Interviewer: Which surface does the binder cover?

Designer: A largely hydrophobic stretch of a histamine N-methyltransferase-like protein from Scleractinia, the stony corals. The binder, a 68-residue minibinder, pairs its strands with the target's and lays its first helix alongside. Every structure and outcome here comes from a prediction model, with no binding measured.

Interviewer: The target sequence is: MVVLEFDWFPMSFQGYVEQKKGKSVKFDVIHFLHSIYYVDVESALRHCYECELGEKGIIFSFTQDKNSPYVRYGKALSSEGVILSPGSYYSNKEVTDVAKRYGWNYVECPGEGTNGDLSAIFDPLSENGSLLLDFLTQRINTRRTVSKEKLQKILNFWESECTEIDNGRMMISFQTRTVMILKGV

The starting binder, our first incumbent, is: MLKDFEKILKLLDEVFDQIFEEAERFFKDSDSDQVMAEYTIKDDDDGDEFKVLLFIVNPAIQSRQLLR

This is the structural model for those sequences.
């Protein structure tokens, strides 16, 4: 198998669309690798389906699963906090909703998922724990910017999603999902 | 028709690690956290070529935090 050449465009999806305006190279595959969170899902997928794919092709999306603790946190608790991006907690649901709306054929399958060690978020003196907590909550300086009451709710949520293993580590599983939108089936 | 997509999926799976390695090299030299890439996959068995458009975000930011 040979990858012939990469052409790199250091820009957002929307920036690429604007730069490519009026030029037409059609693709067999369009791949969003944990990246759907950074676009307007409906407009991006519609553009890809109508303008970037050839007569046949696949739009391939890897995301968090809608039932992953990360997405469930977003649904339950993030409405009371600062969110770094509008799509921070998007999942396969946002992709399949678009496919259903436009009548596109699609299939889904579970991804491999990831496992994480969340032990550090429960140590208030851990710098790494504070950075990890900010990722989980999609906030800058979560410990300093939320009330003690809200911080405890956040930590309780994540603790309840963990499994304690041998050496007292708090381990969590994040589920992922692949959606493949199929054009020309 | 679905069998044709299965072939494409197998080829994508074979290059997945290489794509991440290339993206990591790119992100070392770039101020951007996001990149679009265009590339071609060749099927060694029959010489077919598939054009791919990829949108990827700097994996070090997300994967470092999740793997701690």
């Amino acid at each position: 198998m040979v990858v012939l050449e990469f052409d790199w465009f250091p820009m957002s999806f929307q920036g690429y669309v604007e730069q490519k305006k009026g030029k037409s190279v059609k693709f067999d595959v369009i791949h969003f690798l944990h990246s759907i969170y950074y676009v307007d899902v409906e407009s991006a997928l519609r553009h890809c389906y109508e303008c970037e794919l050839g007569e046949k092709g696949i739009i391939f999306s890897f995301t968090q699963d809608k039932n992953s603790p990360y997405v469930r946190y977003g649904k339950a608790l993030s409405s009371e906090g600062v969110i770094l991006s509008p799509g921070s907690y998007y999942s396969n649901k946002e992709v399949t909703d678009v496919a259903k709306r436009y009548g596109w054929n699609y299939v889904e399958c579970p991804g491999e998922g990831t496992n994480g060690d969340l032990s550090a978020i429960f140590d208030p003196l851990s710098e790494n724990g504070s950075l990890l907590l900010d990722f989980l909550t999609q906030r800058i300086n979560t410990r300093r910017t939320v009330s003690k009451e809200k911080l405890q709710k956040i930590l309780n949520f994540w603790e309840s999603e963990c499994t304690e293993i041998d050496n007292g580590r708090m381990m969590i599983s994040f589920q992922t999902r692949t959606v493949m939108i199929l054009k020309g089936v | 028709m679905l069998k044709d997509f299965e072939k494409i999926l197998k080829l994508l799976d074979e290059v997945f690690d290489q794509i991440f390695e290339e993206a990591e090299r790119f992100f070392k030299d770039s101020d951007s956290d996001q990149v679009m890439a265009e590339y071609t996959i060749k099927d060694d068995d029959d010489g077919d070529e598939f054009k791919v458009l990829l949108f990827i975000v700097n994996p070090a930011i997300q994967s470092r935090q999740l793997l701690r």

What comes of Ile19Phe, Glu38Gln, Val57Leu and Leu66Ile?

Designer: That variant is expected to be a weaker binder. In the binder's first strand, Gln38 keeps glutamate's hydrogen bond to target Tyr16 and removes a like charge beside Asp7. Phe19 adds target Trp8, Leu57 loses Ser35, and Ile66 keeps its partners. No single cause stands out.

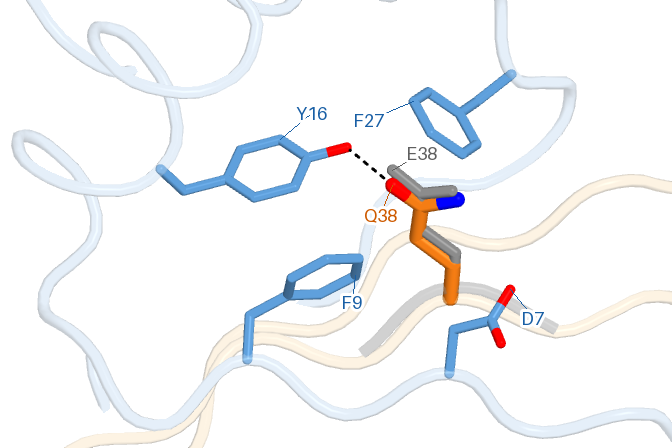
Glu38Gln beside target Asp7, Phe9, Tyr16 and Phe27, with the old side chain gray, the new one orange and target residues blue. Each close-up shows one of several predicted models, with close polar atoms joined by dashes; the text follows the consensus of the predictions, so the two can differ.

Interviewer: And Met1Thr, Phe20Met and Val57Leu?

Designer: Predicted binding is about the same. At the binder's tip, the shorter Thr1 only grazes the target, while neighbouring Leu2 and Asp4 gain contacts, perhaps compensating. Met20 still meets target Leu33, and Leu57 again loses Ser35.

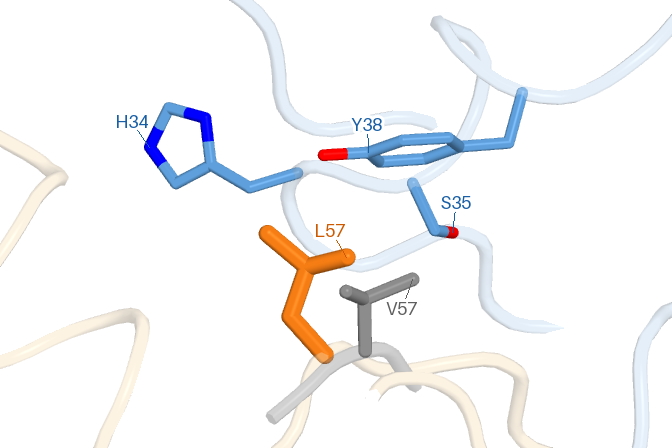
Val57Leu near target His34, Ser35 and Tyr38.

Interviewer: What about Glu22Tyr, Leu53Tyr and Gln65His?

Designer: A weaker binder is expected. Tyr22 keeps the old partners, and His65 reaches target Leu84. In the second strand, Tyr53 retains leucine's place against target Tyr16, Phe27 and Ile30 but also meets Glu52. The ring may crowd that space, though it isn't tested alone.

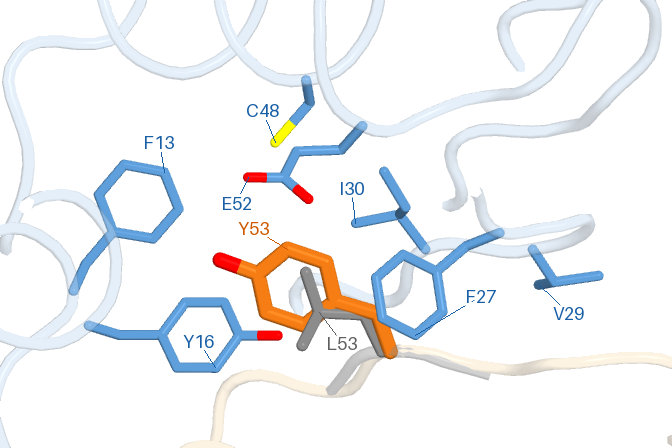
Leu53Tyr among target Tyr16, Phe27, Ile30 and Glu52.

Interviewer: Leu66Trp on its own?

Designer: It is expected to bind about as well as the incumbent. Leu66, in the second helix, rests against target Phe135 and Phe174. Tryptophan leaves both and merely brushes Tyr37, so that leucine's contacts seem dispensable.

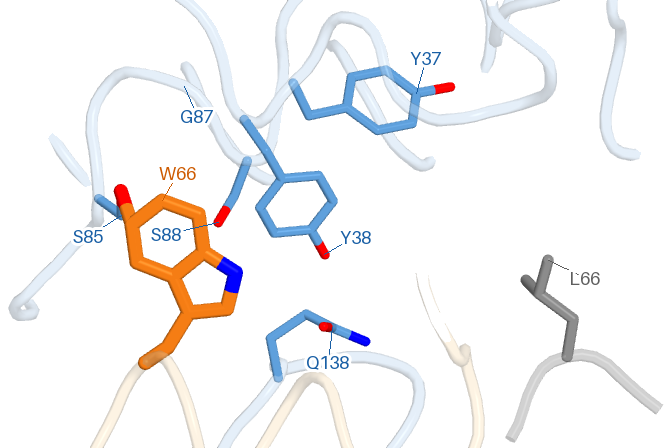
Leu66Trp near target Tyr37 and Tyr38, with the old binder laid onto the new pose.

Interviewer: How do Lys42Leu, Phe55Tyr and Leu66Tyr fare?

Designer: Expected strength hardly moves. In the second strand, Tyr55 loses phenylalanine's contact with target Tyr38 and its backbone bond to Leu33. Tyr66 shifts to target Leu132, while binder Ser63 and Leu67 pick up Phe135, possibly offsetting the loss. Leu42 stays peripheral.

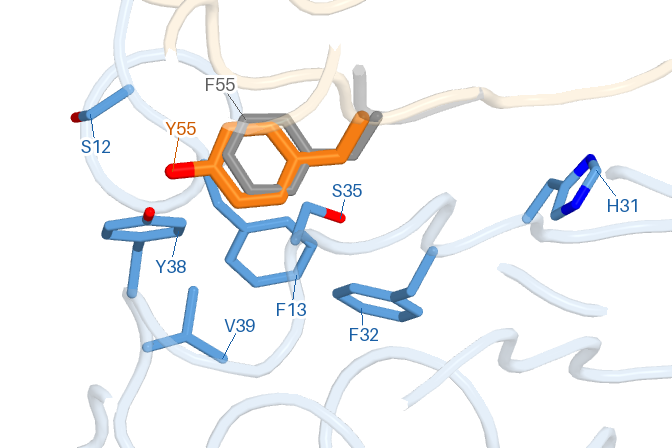
Phe55Tyr among target Phe13, Phe32, Ser35 and Tyr38.

Interviewer: Take Met1Arg, Phe26Ala, Glu38Lys and Phe55Trp.

Designer: This is expected to be a much weaker binder. Arg1 gives up target Gly184 and Val185, the small Ala26 loses Pro10, and Trp55 loses Ser12. Lys38 might seem suited to target Asp7, but forms no salt bridge and drops the hydrogen bond to Tyr16. Any of these could contribute.

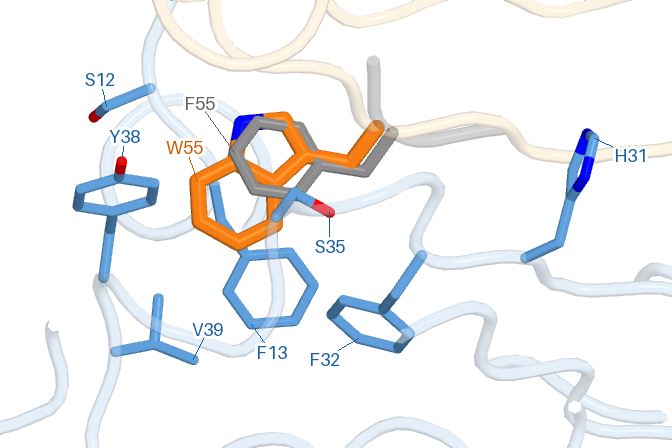
Phe55Trp among target Ser12, Phe13, Phe32 and Tyr38.

Interviewer: What does Glu22Gln do?

Designer: We expect a stronger binder, and it becomes the incumbent. This first-helix residue still lies against target Phe6 and Trp8, but now hydrogen-bonds to the backbone of Leu4. An amide can donate a hydrogen bond, which a charged carboxylate cannot. Binder Gln18 also engages target Val2, Val3 and Leu4, so the gain plausibly comes from securing the target's N-terminal segment.

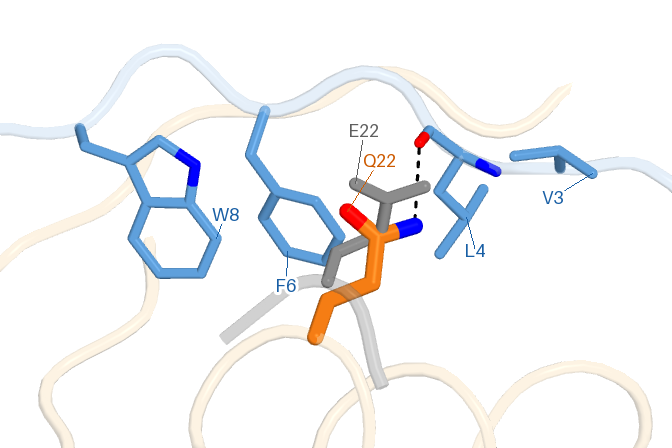
Glu22Gln beside target Val3, Leu4, Phe6 and Trp8.

Interviewer: Then Glu38Trp, Phe50Arg, Leu54Tyr and Val57Trp?

Designer: The expectation is a far weaker binder. In the incumbent all four are strand residues touching the target, and Glu38 now also forms a salt bridge with target Lys20. So much added bulk may disrupt the strand pairing, but the variant's placement is too uncertain to read new contacts.

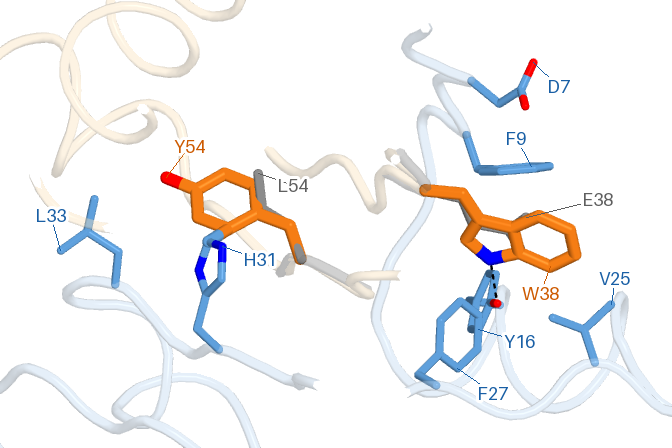
Glu38Trp and Leu54Tyr with target Asp7, Tyr16, His31 and Leu33.

Interviewer: And Met36Trp, Tyr39Phe, Leu53Asp and Leu67Gln?

Designer: Together they are expected to make a weaker binder. Asp53 hydrogen-bonds to target Tyr16, but puts a charge among hydrophobic side chains and near Glu52, which is probably costly. In the first strand, Trp36 adds target Phe32, while Phe39 lacks the hydroxyl that bonds to His31. Gln67, in the tail, leaves target Phe135 and Phe174.

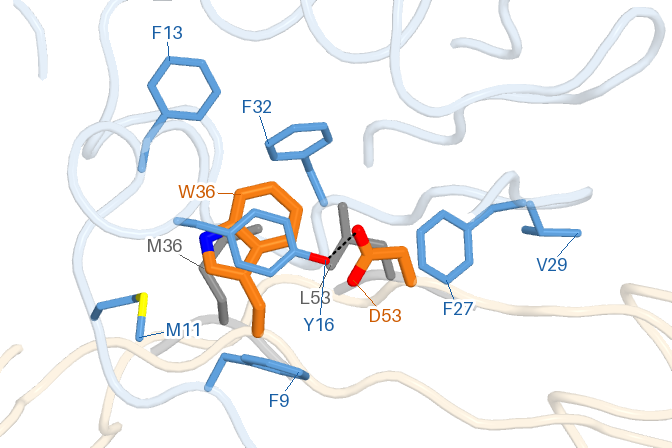
Leu53Asp and Met36Trp near target Phe13, Tyr16, Phe27 and Phe32.

Interviewer: What of Gln22Glu, Ser32Ala, Pro59Ile and Ser63Tyr?

Designer: No real change in strength is predicted, so Gln22 stays. Glu22 loses the bond to target Leu4, Ala32 keeps Pro10, and Ile59 loosens from Tyr38. In the second helix, Tyr63 adds target His34 and a hydrogen bond to Gln64, which may mask the cost of the reversal.

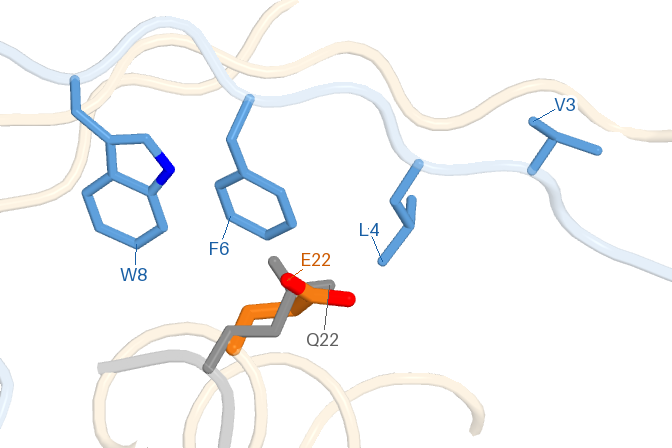
Gln22Glu beside target Val3, Leu4, Phe6 and Trp8.

Interviewer: Consider Glu14Asp, Val35Glu and Glu38Met.

Designer: They are expected to give a much weaker binder. Met38 keeps the backbone pairing but can make neither the hydrogen bond to target Tyr16 nor the salt bridge to Lys20. Glu35, in the same strand, loses target Phe9 and sets a charge against Trp8 and Pro10. Both are plausible causes, whereas Asp14 gives up only a glancing contact.

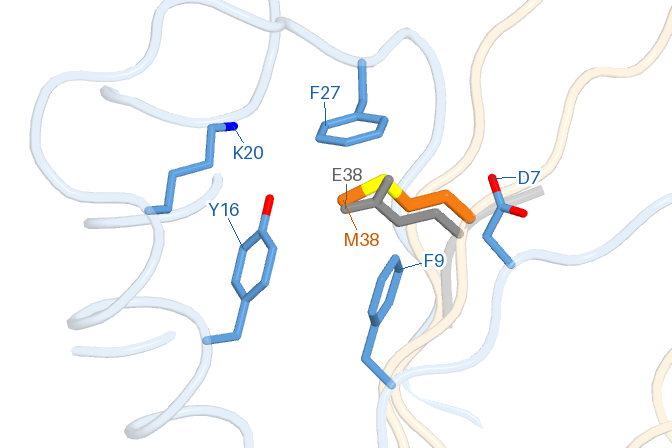
Glu38Met near target Asp7, Tyr16, Lys20 and Phe27.

Interviewer: How about Met36Phe, Phe55Tyr and Leu67Asp?

Designer: The variant is expected to be a weaker binder. Phe36 keeps methionine's contacts, but Tyr55 loses target Ser12, Phe13, Tyr38 and the backbone bond to Leu33. Asp67 comes away from the target altogether. Since an earlier variant tolerates Tyr55, the lost hydrophobic contact at 67 may share the responsibility.

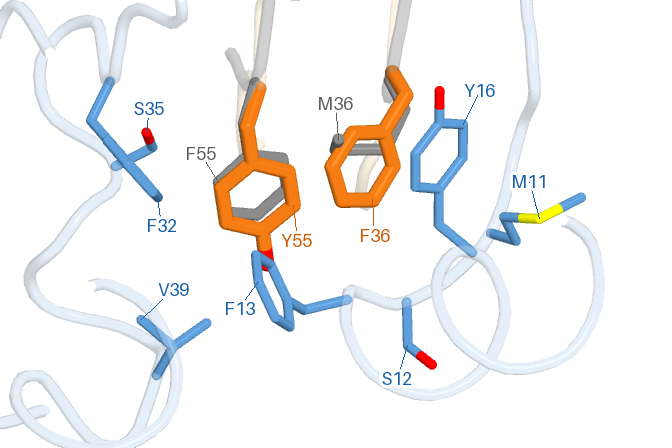
Phe55Tyr and Met36Phe near target Phe13, Tyr16, Phe32 and Ser35.

Interviewer: And Ser32Ala, Lys42Thr, Lys51Arg and Pro59Arg?

Designer: This variant is expected to be a stronger binder, and all four carry forward. Pro59, in the second helix, touches target Tyr38; the longer arginine reaches Tyr70, Phe135 and Gln138, hydrogen-bonding to Tyr70 and the Phe135 backbone. Arg51 keeps its strand pairing and adds target Val25. Ala32 only skims Pro10, and Thr42 makes no steady contact. The arginines look the likeliest contributors, but neither is isolated.

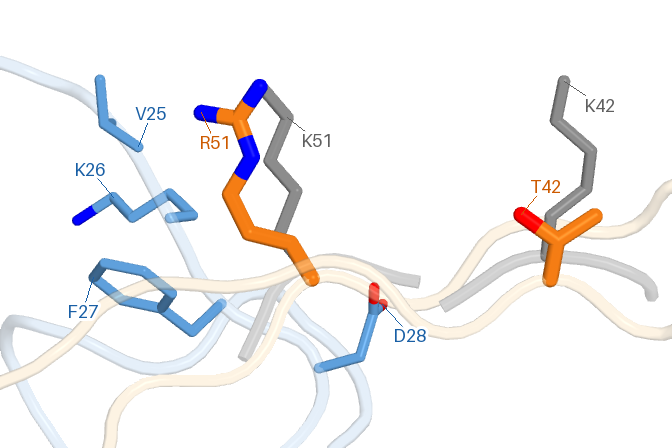
Lys51Arg and Lys42Thr with target Val25, Lys26, Phe27 and Asp28.

Interviewer: Glu14Asp by itself?

Designer: Expected binding is essentially unchanged. This first-helix glutamate scarcely reaches target Met1, and the shorter aspartate has no lasting contact. That suggests it contributes little to the earlier setback alongside Val35Glu and Glu38Met.

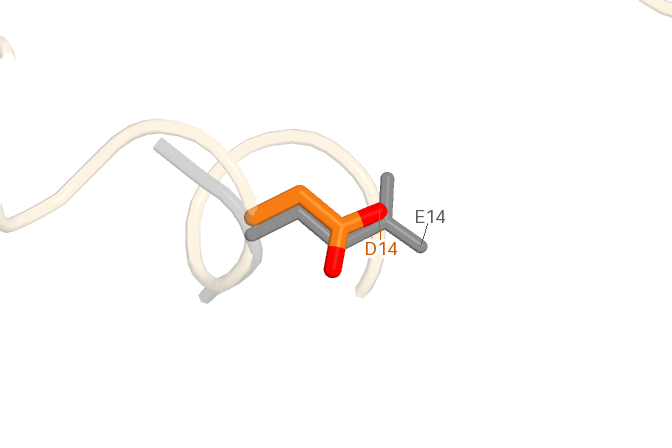
Glu14Asp, with no target residue close enough to be drawn.

Interviewer: And Leu67Ile?

Designer: Neither a stronger nor a weaker binder is expected. Leucine contacts target Gly116 and Phe174 and bonds to the Asp117 backbone, while isoleucine only brushes that loop. These particular tail contacts appear to matter little.

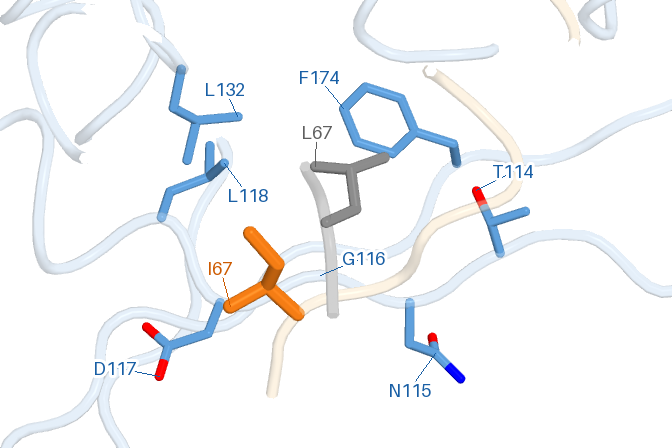
Leu67Ile near target Asn115, Gly116, Asp117 and Phe174.

Interviewer: What happens with Phe20Tyr, Val57Pro and Leu66Trp?

Designer: The result is expected to be a stronger binder and replaces the incumbent. Tyr20 stays against target Leu33. Pro57, ending the second strand, adds target His34 to Ser35 and Tyr38. Trp66 spreads over target Leu131, Leu132 and Phe135, where leucine meets only Phe135, and binder Arg68 gains a backbone bond with Asn115. Leu66Trp alone makes no difference in the starting design, so any benefit may depend on Arg59 or Pro57 positioning the helix.

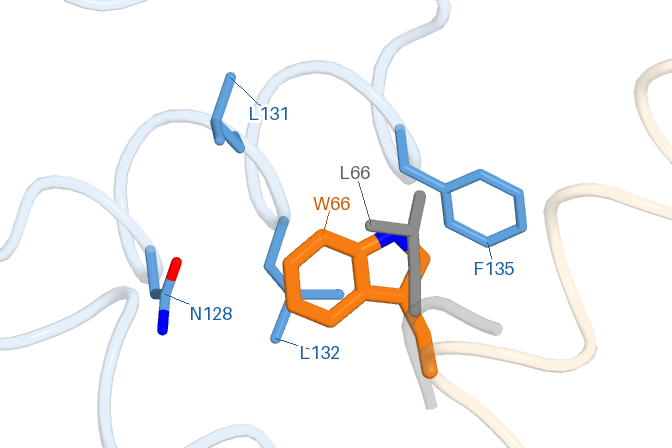
Leu66Trp beside target Asn128, Leu131, Leu132 and Phe135.

Interviewer: Which design is best overall?

Designer: That one, expected to be a far stronger binder than the start, with a confidently modelled interface. It carries Phe20Tyr, Glu22Gln, Ser32Ala, Lys42Thr, Lys51Arg, Val57Pro, Pro59Arg and Leu66Trp.

Its sequence is: MLKDFEKILKLLDEVFDQIYEQAERFFKDSDADQVMAEYTITDDDDGDEFRVLLFIPNRAIQSRQWLR

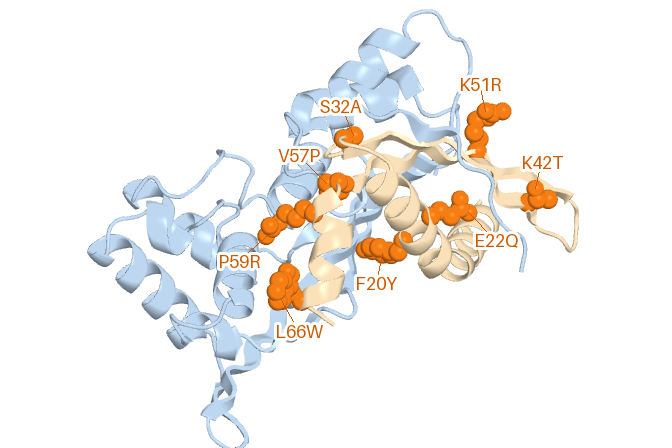
The whole final complex, with the target pale blue, the binder pale orange and side chains that differ from the start as orange spheres.

Interviewer: So what does this target want?

Designer: The predictions favor keeping the backbone pairing through binder positions 36, 38, 51, 53 and 55, with hydrophobic side chains at Val35, Met36, Leu53 and Phe55. Glu38 is worth keeping beside target Tyr16, despite nearby Asp7: every variant replacing it fares worse, though always with other substitutions.

In the first helix, Phe5, Ile8, Leu9 and Phe26 supply hydrophobic contact, and the best-isolated gain is an amide at 22 that bonds to the target's backbone. Arg51, Pro57, Arg59 and Trp66 are favored in combination, the last two covering the patch around target Phe135.

The predictions caution against acids at 35 or 53, polar replacements at 67, and several bulky substitutions in the strands at once.